Mutations in a minibinder against a Sneathiella type III effector protein

The target was a type III effector protein from Sneathiella, possibly a single domain of it. Its site comprised a helical face, nearby strands and several loops, and the binder was a 78-residue helical miniprotein. All structures and effects reported here were computed rather than measured.

Target sequence: MNIHAASPQIQTLTLSHTFHVSAERLFDAWTDPSLVAQWFGPAGFTLSGAETDLTVGGAYRFRMQPPEGEAFDHYGVYKVIDRPSRLAFTWILENQSCEGSDDLNCETLVTLDFIEKGDKTELVITHEGLPTEKAREGHTFGWTSSLECLEQMIG

Starting binder sequence: SREEEVRRALRELGIRNEREIRFIAKQFMGAYRYLKRELGPTFEDALSALKEFVEKYGSAAPSYLYNYLYMKLRERLR

This is the structural model for those sequences.
């Protein structure tokens, strides 16, 4: 029975990584703009603007400034805020179209689960709504790179 | 121009949206200018890495593109 599977399939990625910090500290690294500025983005990038409304339905917008070139935004709205165990937010794929659309800013959903196990916390990232397998693979690369930066910042 | 050469390459790789093409090309040129100072890659090497990235991932979020270029070009210098 594969009638729905014959249509192009929305992609989901899941990543996990264990950090040697509390769930509270790890959650705050994703929600406090001063902490986000320290890890979110490649080396040499700066957070030139940050607007957050950390409430369900509230918006976030982080402006990333590369060392050379034009700034770009990461933005969306918070869907779940359950500190310290779960954070979910939409993630706009800036300058990428959704399947079958000329619209570039495809909306996806990121869910973070912070699972505390003793003095360690496992972060599970689930990213849904990715329009293609290539987008899934690119975000796997991107999240992996970002988590390396987070580990260096947080310990 | 070199930026026009980049845009042409992106079209040949199948990216159809001209706004997307201009965005990627501008981000690439910024990354290239920075990485040229840091690592000294040729334009051809940097462009080859961009083509590889687009072939793998279909488009270029700016931070992912920058990370990929840095990784690939640094590996070549070792």
């Amino acid at each position: 029975m594969n009638i729905h599977a014959a249509s192009p399939q929305i992609q989901t990625l899941t990543l996990s990584h264990t950090f040697h910090v509390s769930a509270e500290r790890l959650f705050d690294a994703w929600t406090d703009p001063s902490l986000v500025a320290q890890w979110f983005g490649p080396a040499g990038f700066t957070l030139s603007g940050a607007e957050t409304d950390l409430t369900v339905g509230g918006a976030y917008r982080f402006r990333m400034q590369p060392p050379e070139g034009e700034a770009f935004d990461h933005y969306g709205v918070y869907k779940v805020i359950d500190r310290p165990s779960r954070l979910a937010f939409t993630w706009i794929l800036e300058n990428q179209s959704c399947e079958g659309s000329d619209d570039l800013n495809c909306e996806t959903l990121v869910t973070l689960d912070f699972i505390e196990k003793g003095d360690k916390t496992e972060l599970v990232i689930t990213h849904e709504g990715l329009p293609t397998e290539k987008a899934r693979e690119g975000h796997t690369f991107g999240w992996t790179s970002s988590l390396e930066c987070l580990e260096q910042m947080i310990g | 121009s070199r930026e026009e050469e980049v845009r042409r390459a992106l079209r040949e790789l199948g990216i159809r949206n001209e706004r997307e093409i201009r965005f990627i090309a501008k981000q690439f040129m910024g990354a290239y200018r920075y990485l040229k100072r840091e690592l000294g890659p040729t334009f051809e090497d940097a462009l080859s890495a961009l083509k590889e990235f687009v072939e793998k991932y279909g488009s270029a979020a700016p931070s992912y593109l920058y990370n990929y270029l840095y990784m690939k070009l640094r590996e070549r210098l070792r």

Each round mutated the reference, meaning the best binder up to that point, and was compared with it.

Round 1 changed glycine 30 to arginine, arginine 33 to asparagine and proline 62 to leucine, and predicted binding was greatly reduced. In the binder's second helix, Arg30 gained a salt bridge to the target's Glu70, but Asn33 lost the one to its Glu68. In the fourth helix, Leu62 lost proline's contact with the target's Phe72. These losses may have outweighed the gain, although no mutation was tested alone.

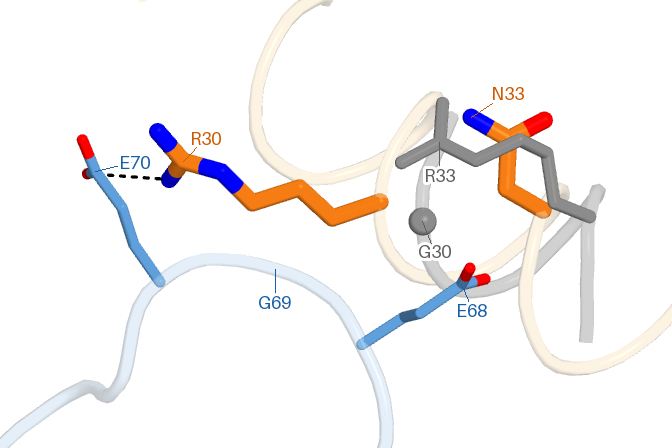
Glycine 30 to arginine and arginine 33 to asparagine beside target Glu68, Gly69 and Glu70, with old side chains in gray, new ones in orange and target residues in blue. Each close-up shows one of several predicted models, with close polar atoms joined by dashes; the discussion ignores those that don't recur across predictions.

In round 2, tyrosine 57 to phenylalanine was predicted to be neutral. Either ring on the binder's third helix lay against the target's Glu137, Gly138 and Phe141, suggesting that the hydroxyl added little. The reference was unchanged.

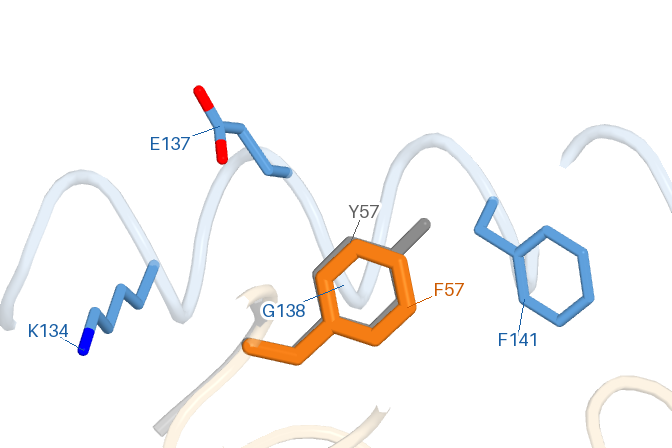
Tyrosine 57 to phenylalanine with target Lys134, Glu137, Gly138 and Phe141.

Round 3 changed alanine 31 to glutamine, and computed binding went up. Both residues, in the second helix, only grazed the target's Glu68, so the contacts did not explain the gain. This variant became the reference.

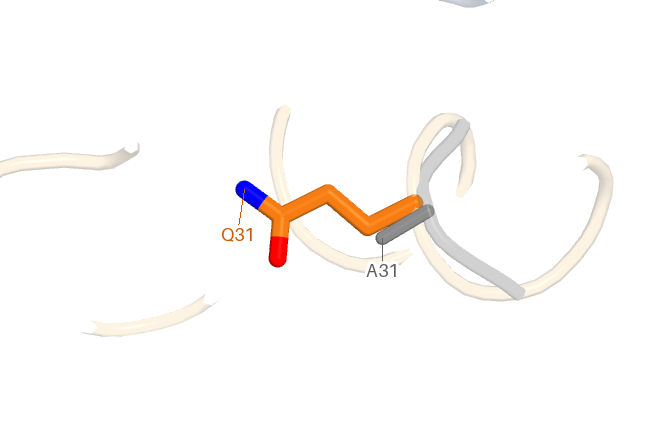
Alanine 31 to glutamine, with no target residue near enough to be drawn.

Alanine 61 to aspartate, in round 4, was predicted to strengthen binding. In the loop before the binder's fourth helix, alanine had only brushed the target's Gln96, whereas aspartate also approached its His74. A carboxylate can accept a hydrogen bond from histidine, which may have helped, though contact was marginal at this stage. Asp61 was carried forward.

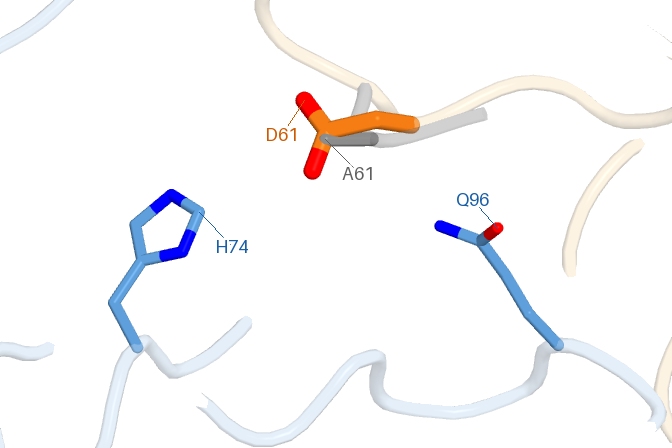
Alanine 61 to aspartate near target His74 and Gln96.

Round 5 changed glutamate 20 to aspartate, which reduced predicted binding. From the second helix, glutamate had touched the target's Asn95 and Gln96 and formed hydrogen bonds with its Ser97, including the backbone. Aspartate kept only the Asn95 contact, probably because it carries the same charge on a shorter side chain. Glu20 was retained.

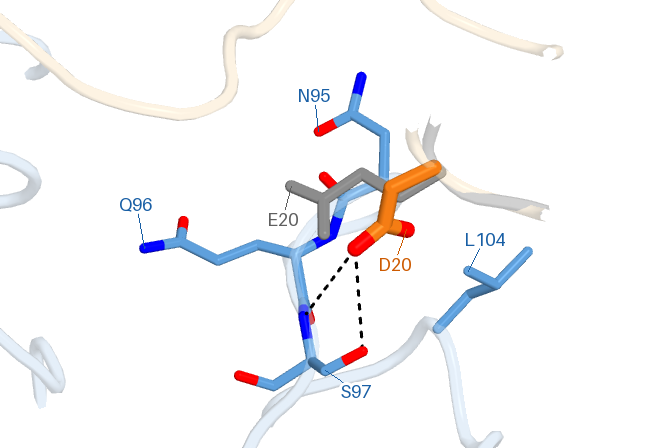
Glutamate 20 to aspartate with target Asn95, Gln96, Ser97 and Leu104.

With serine 59 to threonine in round 6, predicted binding was unchanged. Both loop residues rested against the target's Gln96. Elsewhere, binder Arg16 gained a salt bridge to target Asp102, and binder Tyr64 a hydrogen bond to target His139, without evident benefit. The mutation was not kept.

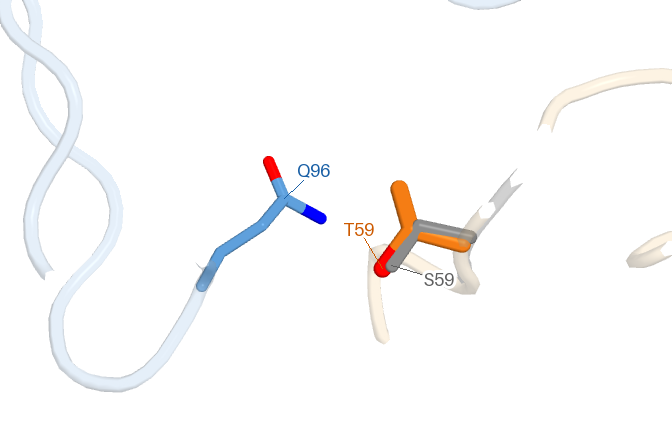
Serine 59 to threonine beside target Gln96.

Round 7 changed tyrosine 34 to phenylalanine, and computed binding held steady. Either ring on the second helix met the target's Pro67, consistent with a nonpolar contact that did not need the hydroxyl. Tyr34 stayed in the reference.

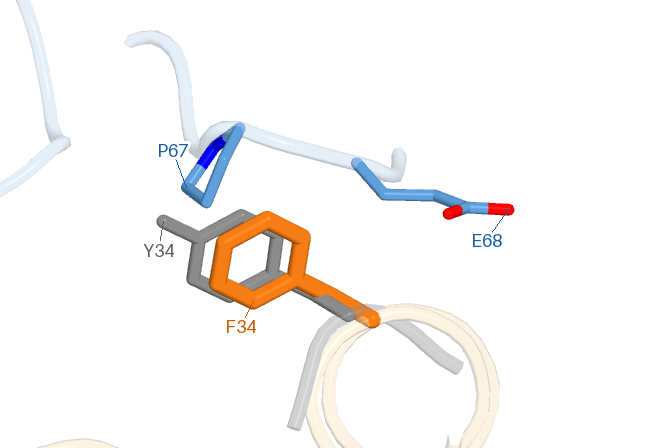
Tyrosine 34 to phenylalanine with target Pro67 and Glu68.

Round 8 combined tyrosine 57 to phenylalanine, serine 59 to proline and asparagine 67 to tryptophan, and predicted binding was improved. In the fourth helix, Asn67 had reached the target's Pro42 and Phe141. Tryptophan kept these contacts and extended to the target's Gly41, Gly142, Ser145, Ser146 and Cys149, small residues that plausibly left room for a broad ring.

Binder Phe57 added contact with target Phe141, Pro59 drew back from target Gln96, and Asp61 now formed a hydrogen bond with target His74. Tryptophan made the most conspicuous change, but this round could not apportion the gain. All three mutations entered the reference.

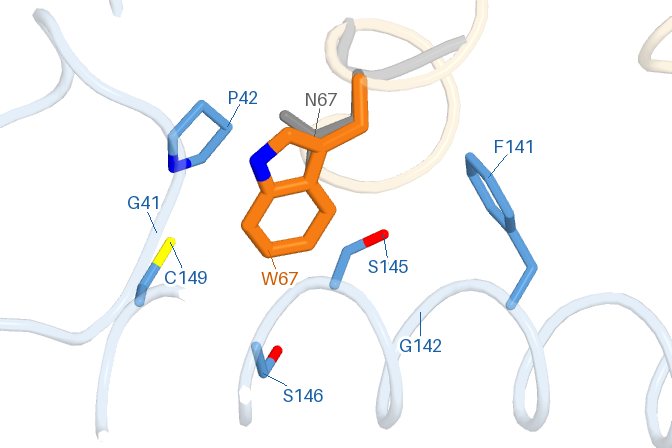
Asparagine 67 to tryptophan among target Gly41, Pro42, Phe141, Gly142, Ser145, Ser146 and Cys149.

In round 9, phenylalanine 57 to methionine, alanine 60 to isoleucine and tyrosine 64 to leucine were together predicted to be strongly deleterious. Met57 lost the target's Glu137, and Leu64, in the fourth helix, lost its His139. Ile60 in the loop remained at the fringe of target Gln96, and the hydrogen bond from binder Asp61 to target His74 disappeared. Removing two flat rings may have loosened the fit against the target helix, although the individual effects were unresolved.

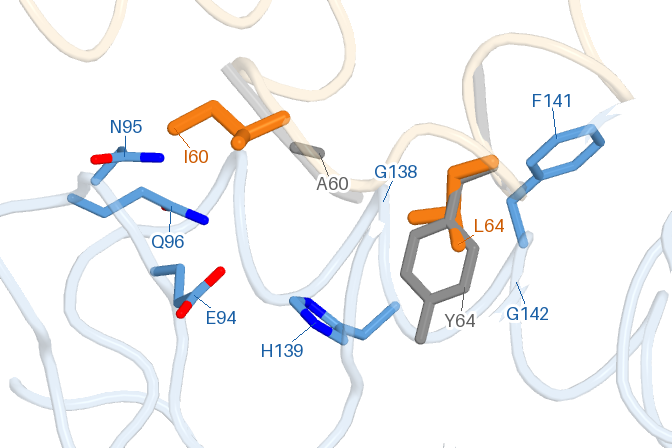
Tyrosine 64 to leucine and alanine 60 to isoleucine near target Gln96, Gly138, His139 and Gly142.

Round 10 changed tyrosine 64 to phenylalanine, with no appreciable effect on predicted binding. Phenylalanine preserved the contacts with the target's Gly138, His139 and Gly142. Glycines leave a helix surface exposed, and either ring appeared able to cover it. The reference kept tyrosine.

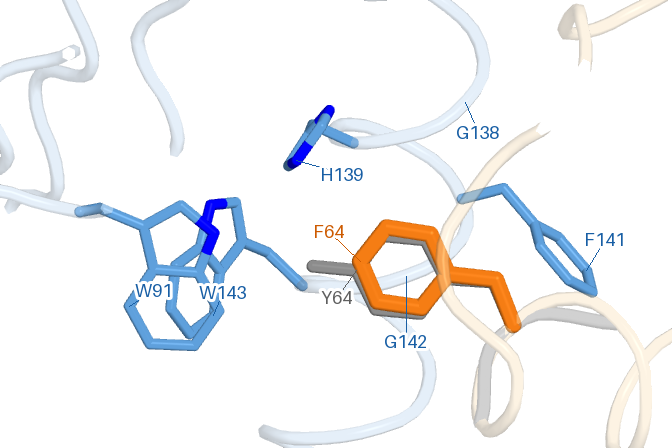
Tyrosine 64 to phenylalanine against target Gly138, His139 and Gly142.

When round 11 changed tryptophan 67 to leucine, computed binding went down. Leucine reached only the target's Pro42 and Phe141, as asparagine had. This single mutation supported a contribution from Trp67, which was retained, and suggested that a smaller hydrophobic side chain could not replace its broad coverage.

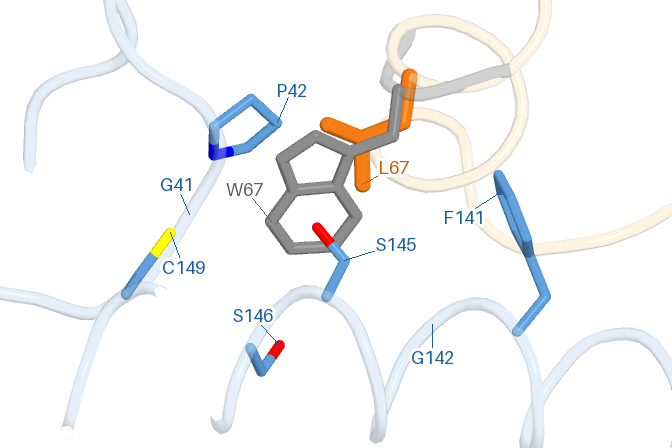
Tryptophan 67 to leucine with target Pro42, Phe141, Gly142, Ser145, Ser146 and Cys149.

Alanine 60 to valine was predicted to be neutral in round 12. Alanine had scarcely reached the target's Gln96, while valine settled against its Ala135 and His139. The added contact from this loop brought no clear advantage, and alanine remained.

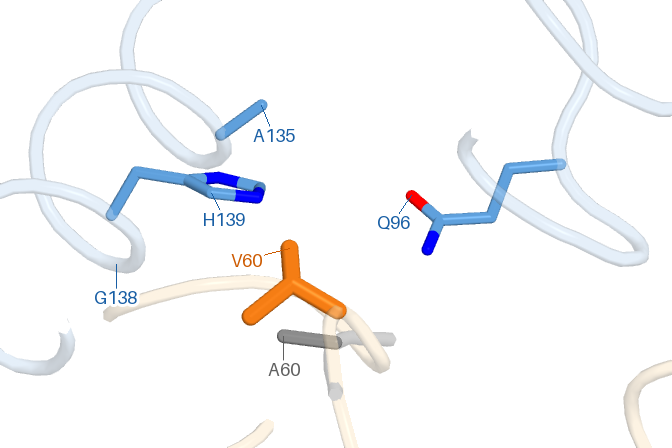
Alanine 60 to valine near target Gln96, Ala135 and His139.

Round 13 changed arginine 33 to lysine and left predicted binding about the same. Lysine maintained the salt bridge to the target's Glu68, so either long, positively charged side chain appeared to suit this acidic loop. Arg33 was kept.

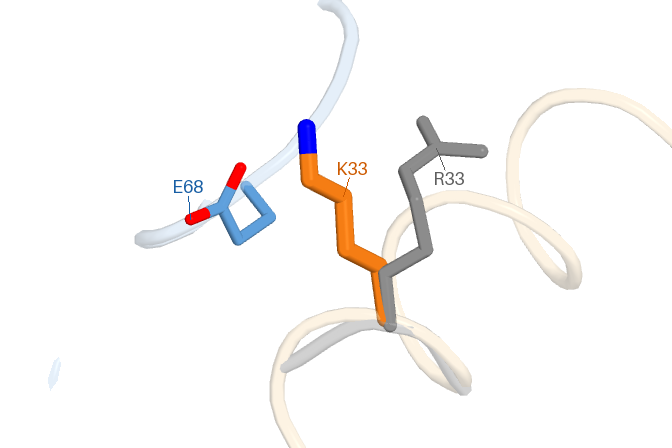
Arginine 33 to lysine beside target Glu68.

In round 14, phenylalanine 23 to lysine was predicted to weaken binding severely. Phenylalanine in the second helix had lain against the target's Asn95. The variant could not be placed reliably on the target, so its contacts were unknown. A flexible, charged side chain may have been a poor substitute for the flat ring, and the mutation was discarded.

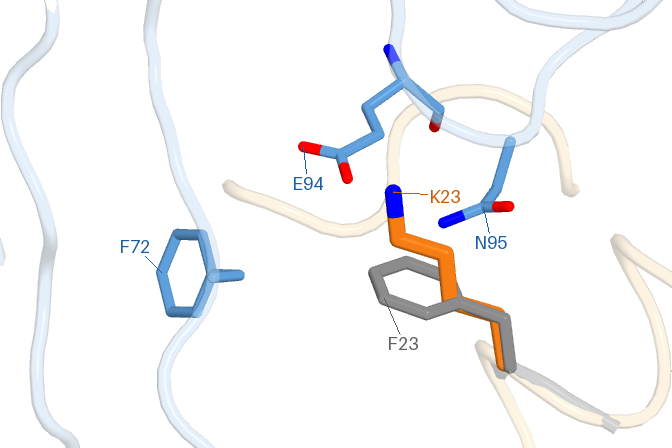
Phenylalanine 23 to lysine, overlaid on the reference pose, with target Phe72, Glu94 and Asn95.

Round 15 changed phenylalanine 23 to tyrosine, and computed binding was essentially level. Tyrosine kept the contact with the target's Asn95. Taken with the lysine result, this suggested that the position favored an aromatic ring and tolerated a hydroxyl. Phe23 remained.

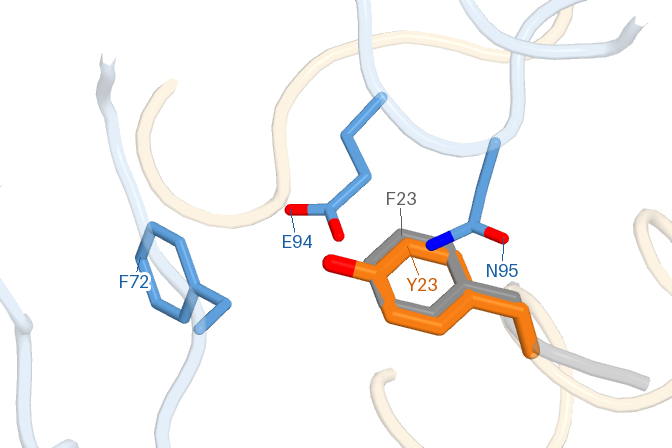
Phenylalanine 23 to tyrosine with target Phe72, Glu94 and Asn95.

Round 16 combined phenylalanine 57 to tyrosine, tyrosine 64 to histidine and tyrosine 68 to isoleucine, and computed binding went down sharply. Tyr57 lost the target's Phe141 and His64 lost its Gly138, while Ile68 in the fourth helix still touched Phe141. Binder Trp67 also lost target Gly41 and Ser146. Tyrosine and phenylalanine at 57 had been interchangeable in round 2, so the smaller side chains at 64 and 68 were likelier causes, though neither was isolated. The reference stood.

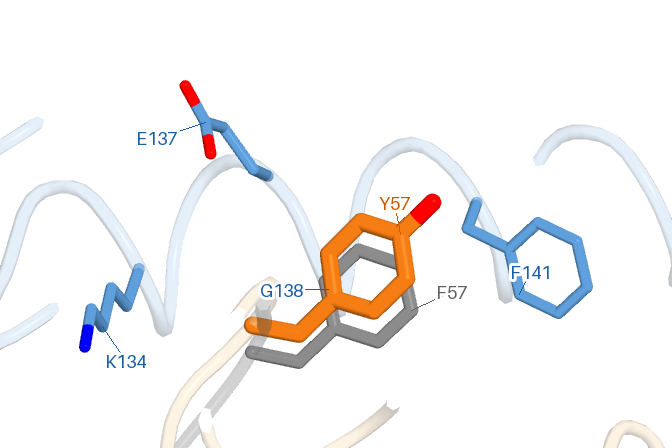
Phenylalanine 57 to tyrosine with target Lys134, Glu137, Gly138 and Phe141.

For serine 63 to asparagine, in round 17, predicted binding was unchanged. This fourth-helix residue kept its contact with the target's Pro42 and added one with its Phe72. A polar amide may have gained little from these nonpolar neighbors, and serine was retained.

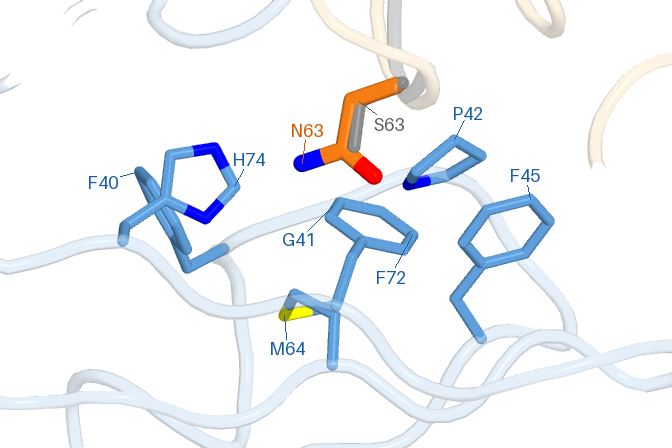
Serine 63 to asparagine near target Phe40, Pro42, Phe45 and Phe72.

Round 18 changed serine 63 to methionine, tryptophan 67 to arginine and methionine 71 to arginine, a combination predicted to be neutral. Met63 reached beyond the target's Pro42 to its Phe40, Phe45, Met64, Phe72 and His74, a largely hydrophobic patch suited to methionine. Arg67 kept only the target's Pro42, Phe141 and Ser145. Further along the fourth helix, Met71 had made no stable contact, whereas Arg71 touched target Phe141 and formed a hydrogen bond with target Ser145. Gains at 63 and 71 may have offset the loss of tryptophan, but the mutations were not separated, and none was adopted.

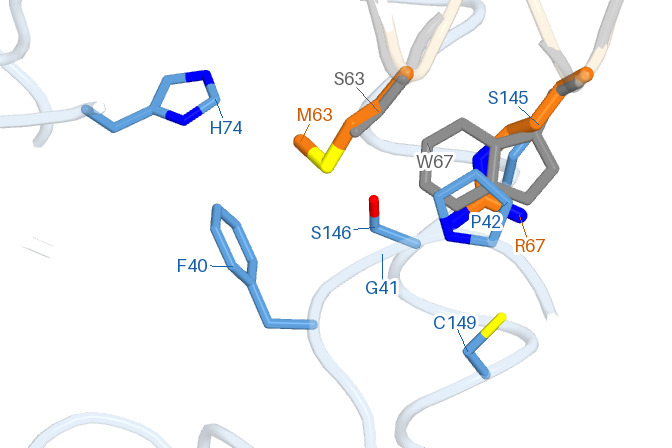
Tryptophan 67 to arginine and serine 63 to methionine with target Phe40, Pro42, His74, Ser145 and Cys149.

The best design overall was the reference established in round 8, carrying Gln31, Phe57, Pro59, Asp61 and Trp67. Its interface was modelled with confidence, and its predicted binding was greatly improved over the start.

Final binder sequence: SREEEVRRALRELGIRNEREIRFIAKQFMGQYRYLKRELGPTFEDALSALKEFVEKFGPADPSYLYWYLYMKLRERLR

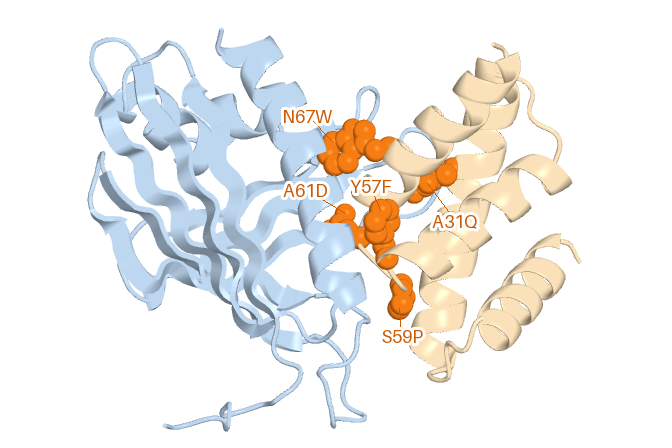
The final complex, with the target in pale blue, the binder in pale orange and side chains that differ from the start as orange spheres.

The predictions favored broad aromatic side chains against the target helix around Gly138, Phe141 and Gly142. Tryptophan at binder position 67 bridged this helix and the target's Pro42 loop, with phenylalanine or tyrosine at 57 and 64 and tyrosine at 68 alongside. Facing the target's Asn95 to Ser97 loop, they favored an aromatic ring at 23 and the reach of glutamate at 20. Arginine or lysine at 33 suited target Glu68, and aspartate at 61 suited target His74. Glutamine at 31 was also favored, for no evident reason.

The predictions argued against shortening binder Glu20, placing lysine at 23 or reducing Trp67 to leucine. Combinations that put smaller side chains at 64 and its aromatic neighbors, or that removed both Arg33 and Pro62, were also disfavored. Extra contacts alone, as at 60 and 63, were not enough to improve predicted binding.